The target is uS8, a protein of the eukaryotic small ribosomal subunit. The site of interest spans strands, loops and helices, where aromatic and aliphatic side chains lie among charged and polar ones.

Target sequence: MVRMNVLADALKSINNAEKRGKRQVLIRPCSKVIVRFLTVMMKHGYIGELEIIDDHRAGKIVVNLTGRLNKCGVISPRFDVQLKDLEKWQNNLLPSRQFGFIVLTTSAGIMDHEEARRKHTGGKILGFFF

Starting design, a helical minibinder of 91 residues: GDDDEEVIVILILFILIIIAKELGLEKDARKLQEKLIDFVDEDVSPEEIKETYKFLAQVAEDILKVIDDDDDDDDDIFKMVKQLLAIVENH

In silico complex, binder last:
Amino acid sequence: MVRMNVLADALKSINNAEKRGKRQVLIRPCSKVIVRFLTVMMKHGYIGELEIIDDHRAGKIVVNLTGRLNKCGVISPRFDVQLKDLEKWQNNLLPSRQFGFIVLTTSAGIMDHEEARRKHTGGKILGFFF
Amino acid sequence: GDDDEEVIVILILFILIIIAKELGLEKDARKLQEKLIDFVDEDVSPEEIKETYKFLAQVAEDILKVIDDDDDDDDDIFKMVKQLLAIVENH
Repeated sequence: MVRMNVLADALKSINNAEKRGKRQVLIRPCSKVIVRFLTVMMKHGYIGELEIIDDHRAGKIVVNLTGRLNKCGVISPRFDVQLKDLEKWQNNLLPSRQFGFIVLTTSAGIMDHEEARRKHTGGKILGFFF
Repeated sequence: GDDDEEVIVILILFILIIIAKELGLEKDARKLQEKLIDFVDEDVSPEEIKETYKFLAQVAEDILKVIDDDDDDDDDIFKMVKQLLAIVENH
């Protein structure tokens, strides 16, 4: 029911920590969806390394912050927009890394919209970071 | 809440930036990008969100006009922009 709420809370914590200039933020619980979303952000250099902590419960994630992230967020359930037929968008239609990325839920998993285009897949919008 | 509206507005901004660049509407893309910067440092007020919805509706309508004048088959883009306009108008 509320996996989106858990992700939303995690991303809000990251936003607040970045705004305050903190170097790290602790995220709990550690969930597959949260880890995958943060991994996309890390791969593009918007956050630093993730440290997964097994506390024999729901787990924790230590997120290292670089100060490069302006904002991240996850979609409200009422917003149901698909990015379909990305292969038809043949030019460099995607925002630059400086303006961020849209994160999608696809049949092949959670990925940014540039990866989705390269894999010729579409998906439902999950969130963003920039 | 207001946090949910902020996320929706930012996502619509991103989608419209992508579409504007695909259509070669660089001035619209730049205006959208400049508007996105407003959401970086602080929570925006309900009034700013309402003004942004109005701005997004205008940009979406302008984009629909460009698509409607072009007979290239952009049905998926046209449908997406119409969906976004409906969301913006119902905010």

Structures and outcomes alike are computed predictions, not measurements. Each candidate carries one or two replacements in the binder and is compared with the parent, the best design up to that point.

## Positions 11 and 36

True or false: L11M+L36F makes a weaker predicted binder? True, and by a large margin. In the parent, L11 on helix 1 nestles against target I75, F79, I125 and F128, while L36 on helix 2 touches target F130. The candidate has no reliable pose. Flexible methionine or bulky phenylalanine may disturb the fit, but their effects cannot be separated.

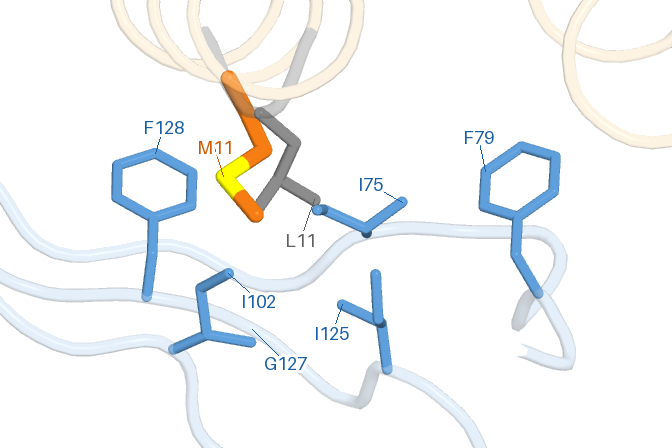
L11M near target I75, F79, I125 and F128, with the old side chain gray, the new one orange and target residues blue. These views use one predicted model apiece and draw its polar contacts as dashes; some don't hold up in repeat predictions, and the text doesn't count them.

## Position 22

How does predicted affinity change with E22Y? It falls sharply. E22 on helix 1 rests against target W89. An aromatic partner for tryptophan sounds reasonable, yet the model cannot place this candidate with confidence. The ring may be too bulky, or the lost charge may matter.

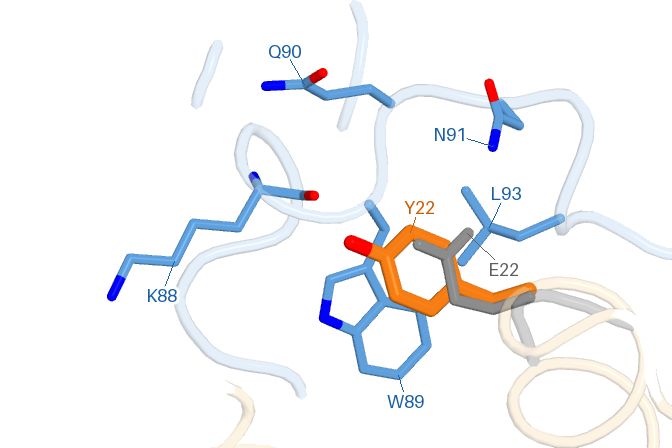
E22Y, laid onto the parent's pose, near target K88, W89 and Q90.

## Position 84

Are L84H and the parent predicted to bind about equally? No, the candidate does far worse. L84 on helix 4 only grazes target F79, so that contact hardly explains why no dependable pose remains. Perhaps polar histidine upsets the binder's own packing.

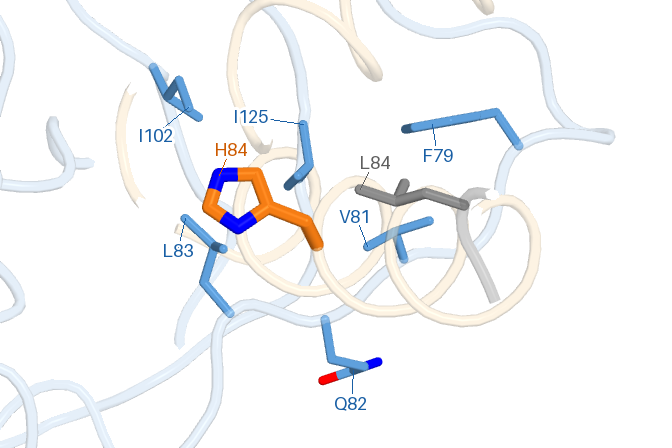
L84H, laid onto the parent's pose, near target F79, V81 and L83.

## Positions 7 and 76

Would you expect V7N+D76S to loosen the modelled hold on the target? It tightens it greatly. On helix 1, N7 keeps valine's contact with target F128 and adds a hydrogen bond to the backbone of target V74. On helix 4, D76 sits close to the like charge of target D85, whereas serine is neutral and hydrogen bonds to target W89.

Both changes plausibly help, outweighing some packing lost by binder L11, I15 and I18, though neither is tested alone. This candidate becomes the parent.

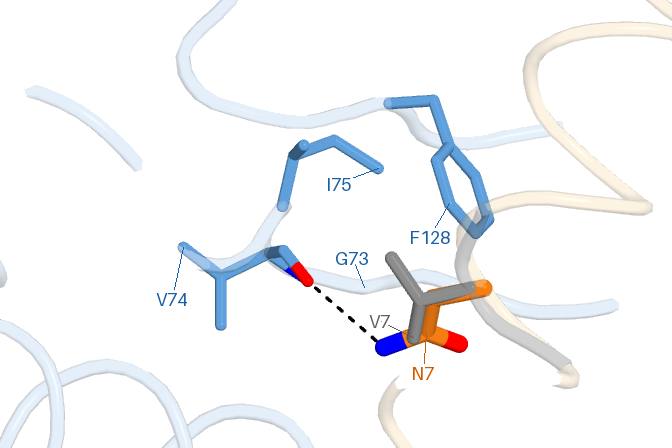
V7N beside target G73, V74, I75 and F128.

## Positions 33 and 36

What does Q33E+L36A do to predicted affinity? It raises it. Both positions lie on helix 2. Q33 has no steady contact in the parent, while E33 leans on target F99. A36 keeps leucine's contact with target F130 and also reaches F99.

Binder I18 trades target L93 for I102 and H113, and binder K21 gains a hydrogen bond to the backbone of target R97. The smaller alanine may let the helices settle closer, but the credit belongs to the pair. Both replacements carry forward.

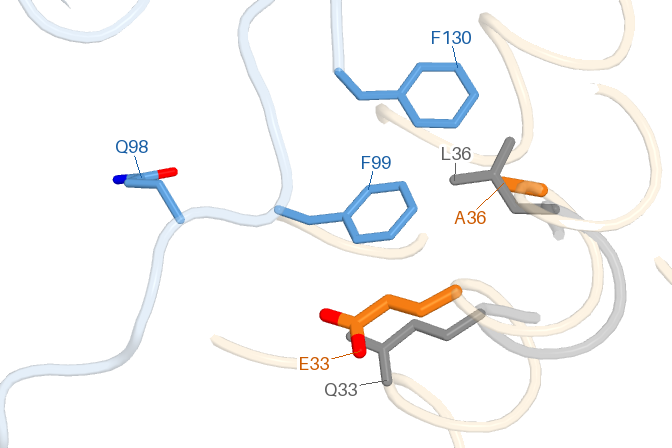
Q33E+L36A beside target Q98, F99 and F130.

## Position 14

True or false: F14L weakens predicted binding? False, it strengthens it. On helix 1, leucine retains phenylalanine's contacts with target F99, F128 and F130, giving up G100 and I102. Binder I15 now reaches that I102, and binder D4 forms a salt bridge with target R78, although binder E22 nears the like charge of target E114.

A smaller hydrophobic side chain seems to fit better among the three rings. L14 joins the parent.

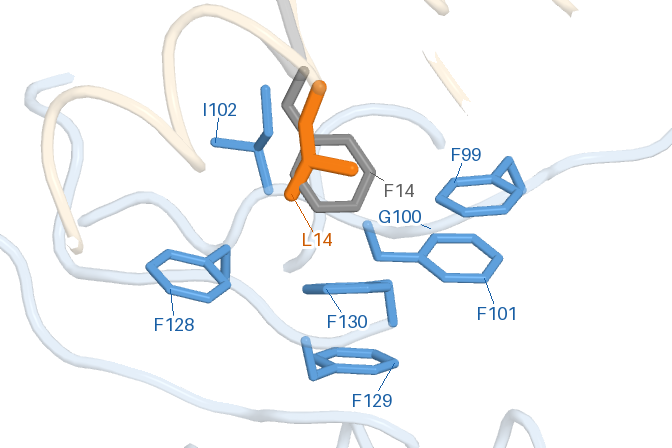
F14L among target F99, I102, F128 and F130.

## Positions 24 and 80

What happens to predicted affinity with G24S+M80L? It holds steady. In a loop, G24 only brushes target N92, while serine hydrogen bonds to it. On helix 4, L80 keeps methionine's contacts with target L83 and W89 but loses V81. The extra hydrogen bond brings no net gain, and the parent stays.

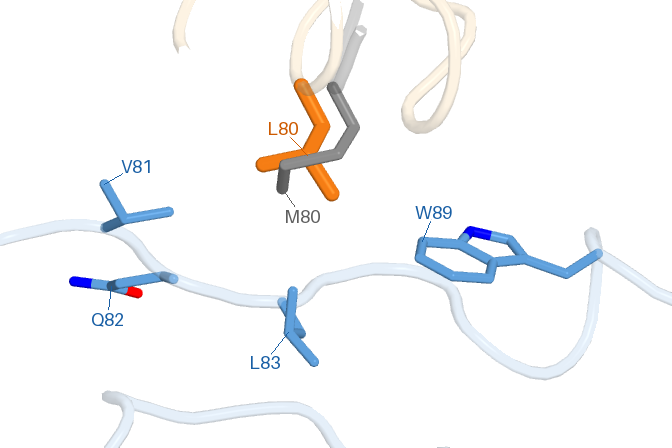
M80L beside target V81, L83 and W89.

## Positions 2 and 15

Is it true that D2Q+I15L and the parent bind about equally in the model? Yes. Loop position 2 makes no lasting target contact with either side chain. On helix 1, L15 keeps isoleucine's contact with target I102 and adds L83, so either isomer appears to suit this hydrophobic spot. Neither replacement is kept.

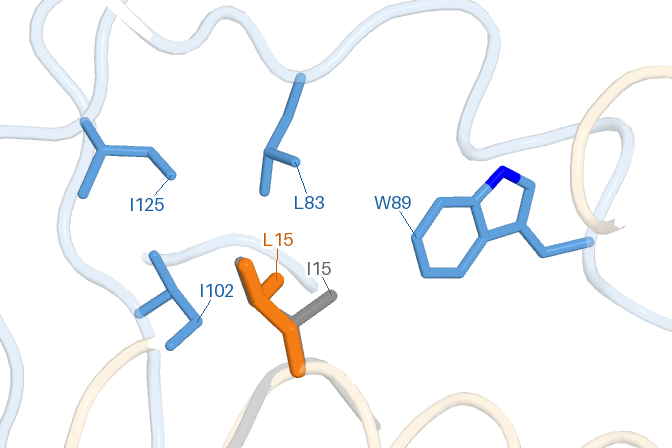
I15L near target L83, W89, I102 and I125.

## Position 8

Would you expect I8L to loosen the predicted hold? The hold is essentially unchanged. Both side chains, on helix 1, lie against target F79. Binder L11 and I87 lose that ring, while L11 picks up target V81. The packing shifts without apparent benefit, so I8 remains.

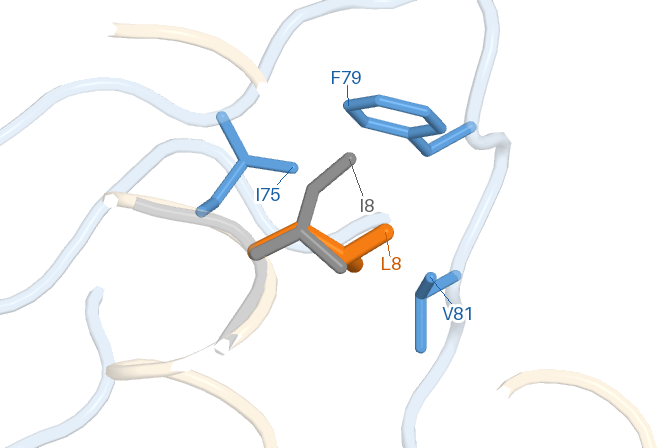
I8L beside target I75, F79 and V81.

## Positions 4 and 74

What does D4E+D74Y do to computed affinity? It leaves it about the same. On helix 1, the longer E4 preserves the salt bridge with target R78 and adds packing and a hydrogen bond with target S76. Loop position 74 has no steady partner before or after. Either acid seems adequate at position 4, and the parent stands.

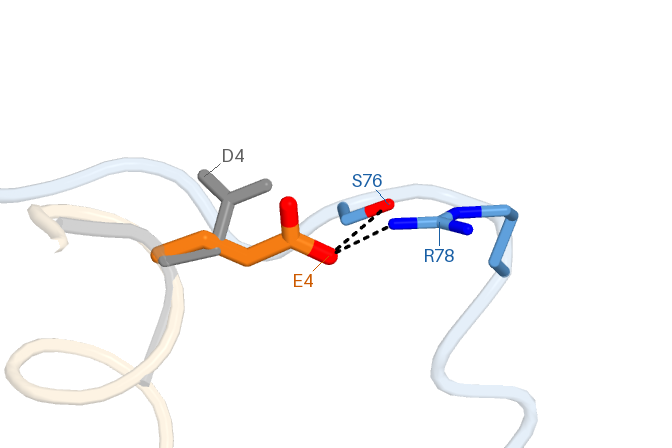
D4E beside target S76 and R78.

## Positions 37 and 80

True or false: I37L+M80L weakens the modelled binding? False, it barely shifts. On helix 2, leucine meets target F99 just as isoleucine does. L80 again holds target L83 and W89 while releasing V81, suggesting that this last contact is dispensable. Nothing carries forward.

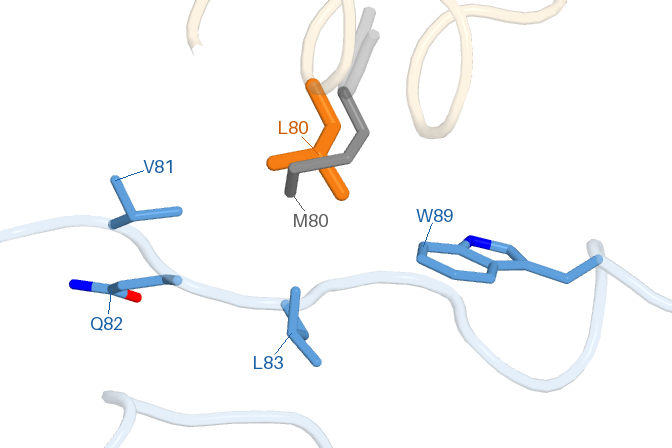
M80L near target V81, Q82, L83 and W89.

## Position 77

How does predicted affinity respond to I77A? It stays level. Alanine on helix 4 still touches target W89, as isoleucine does, so a large side chain appears unnecessary here. With no clear gain, the parent keeps I77.

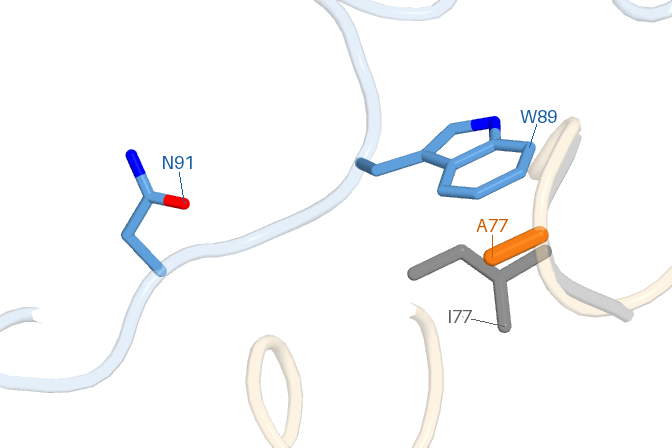
I77A beside target W89 and N91.

## Positions 37 and 41

Do I37L+D41K and the parent have similar predicted affinity? They do. L37 again preserves the contact with target F99. Loop position 41 only skims target K19 and K71 as either aspartate or lysine, which may be why reversing its charge matters so little. The parent is unchanged.

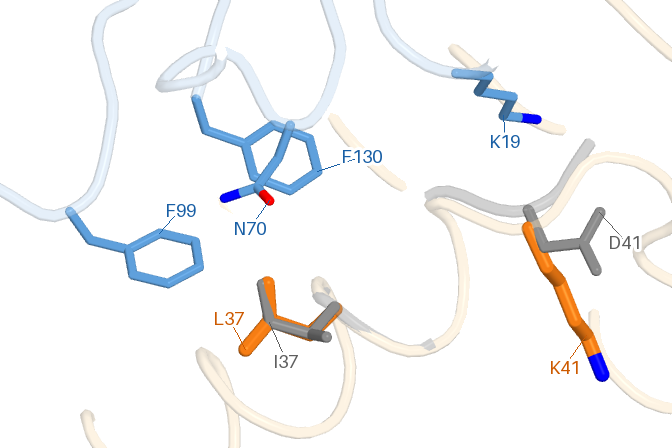
I37L+D41K near target K19, N70, F99 and F130.

## Positions 8 and 74

Should I8L+D74Y loosen the computed hold? It turns out much the same. L8 stays on target F79, and binder L11 and I87 again leave that ring. This time Y74, unlike the parent's aspartate, hydrogen bonds to target N91. That bond is absent from the other Y74 candidate, so it may be marginal. Neither replacement is adopted.

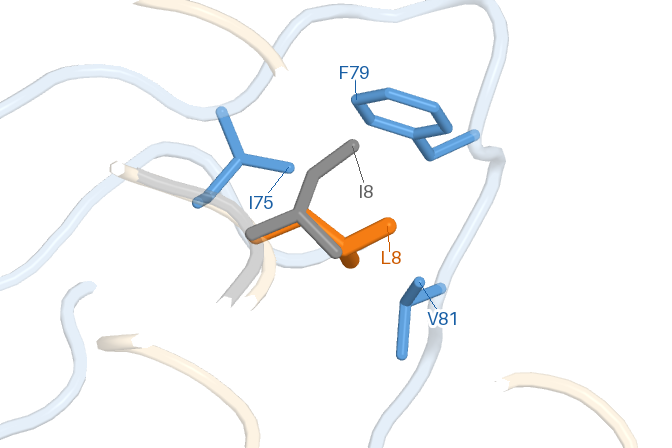
I8L near target I75, F79 and V81.

## Positions 26 and 36

And what does E26S+A36E do to predicted affinity? It reduces it. On helix 2, S26 lacks glutamate's hydrogen bond to target S96. E36 still touches target F130 but loses alanine's contact with F99. Binder L14 also leaves F99, and the salt bridge from binder D4 to target R78 disappears.

A carboxylate beside aromatic rings may be costly, as may the missing hydrogen bond. The parent stays.

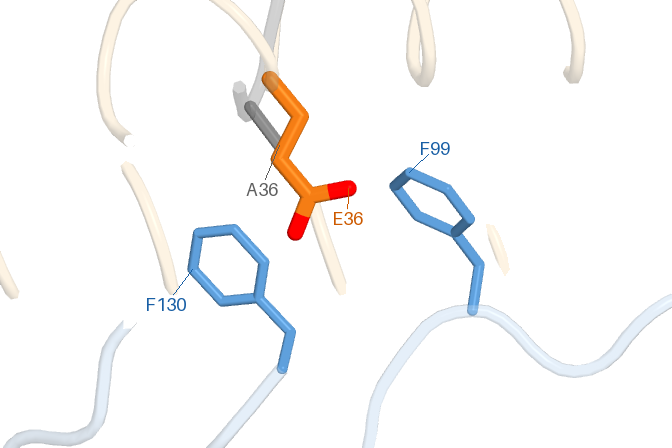
A36E beside target F99 and F130.

## Positions 39 and 40

True or false: F39W+V40Y makes a weaker predicted binder? True. On helix 2, F39 forms a backbone hydrogen bond with target K71, which W39 scarcely reaches. Y40 keeps valine's contact with target N70 but loses F130, and binder D4 again parts from target R78. The larger rings may displace the helix, and neither is kept.

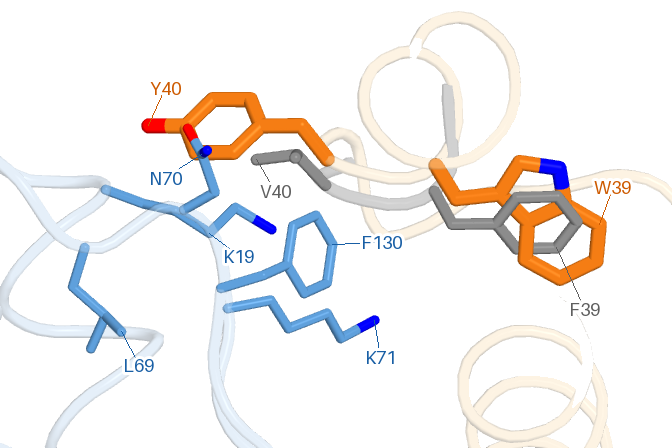
F39W+V40Y near target N70, K71 and F130.

## What this target wants

The best design carries V7N+F14L+Q33E+L36A+D76S and is predicted to bind far better than the start, with a confidently modelled interface.

Final sequence: GDDDEENIVILILLILIIIAKELGLEKDARKLEEKAIDFVDEDVSPEEIKETYKFLAQVAEDILKVIDDDDDDDDSIFKMVKQLLAIVENH

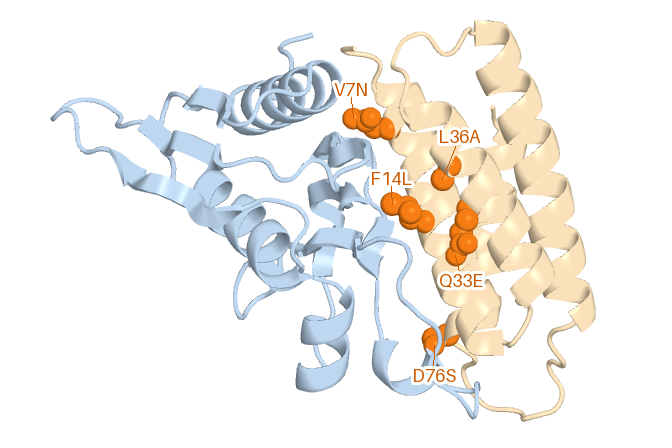
The final complex, with the target pale blue, the binder pale orange and side chains that differ from the start as orange spheres.

The predictions favor an aliphatic face on helix 1. Binder I10 and L14 cover target F128 and F130, I8 and L11 meet target F79, I15 and I18 reach target I102, and I18 and I19 touch target W89. At position 14, leucine fares better than phenylalanine. On helix 2, the favored arrangement puts E33, a small A36 and I37 against target F99, with V40 on F130.

Around this core, the favored design has polar partners: N7 for the backbone of target V74, neutral S76 for target W89, and E26 for target S96. Binder D4, E6 and E22 pair with target R78, K71 and R117 respectively. Leucine is tolerated at binder positions 8, 15, 37 and 80, as is alanine at 77, while the loop replacements add no clear benefit.

The predictions argue most directly against tyrosine at binder position 22 and histidine at 84. On the evidence of paired replacements only, they also discourage methionine at 11, phenylalanine or glutamate at 36, serine at 26, larger rings at 39 and 40, and an acid at 76 facing target D85.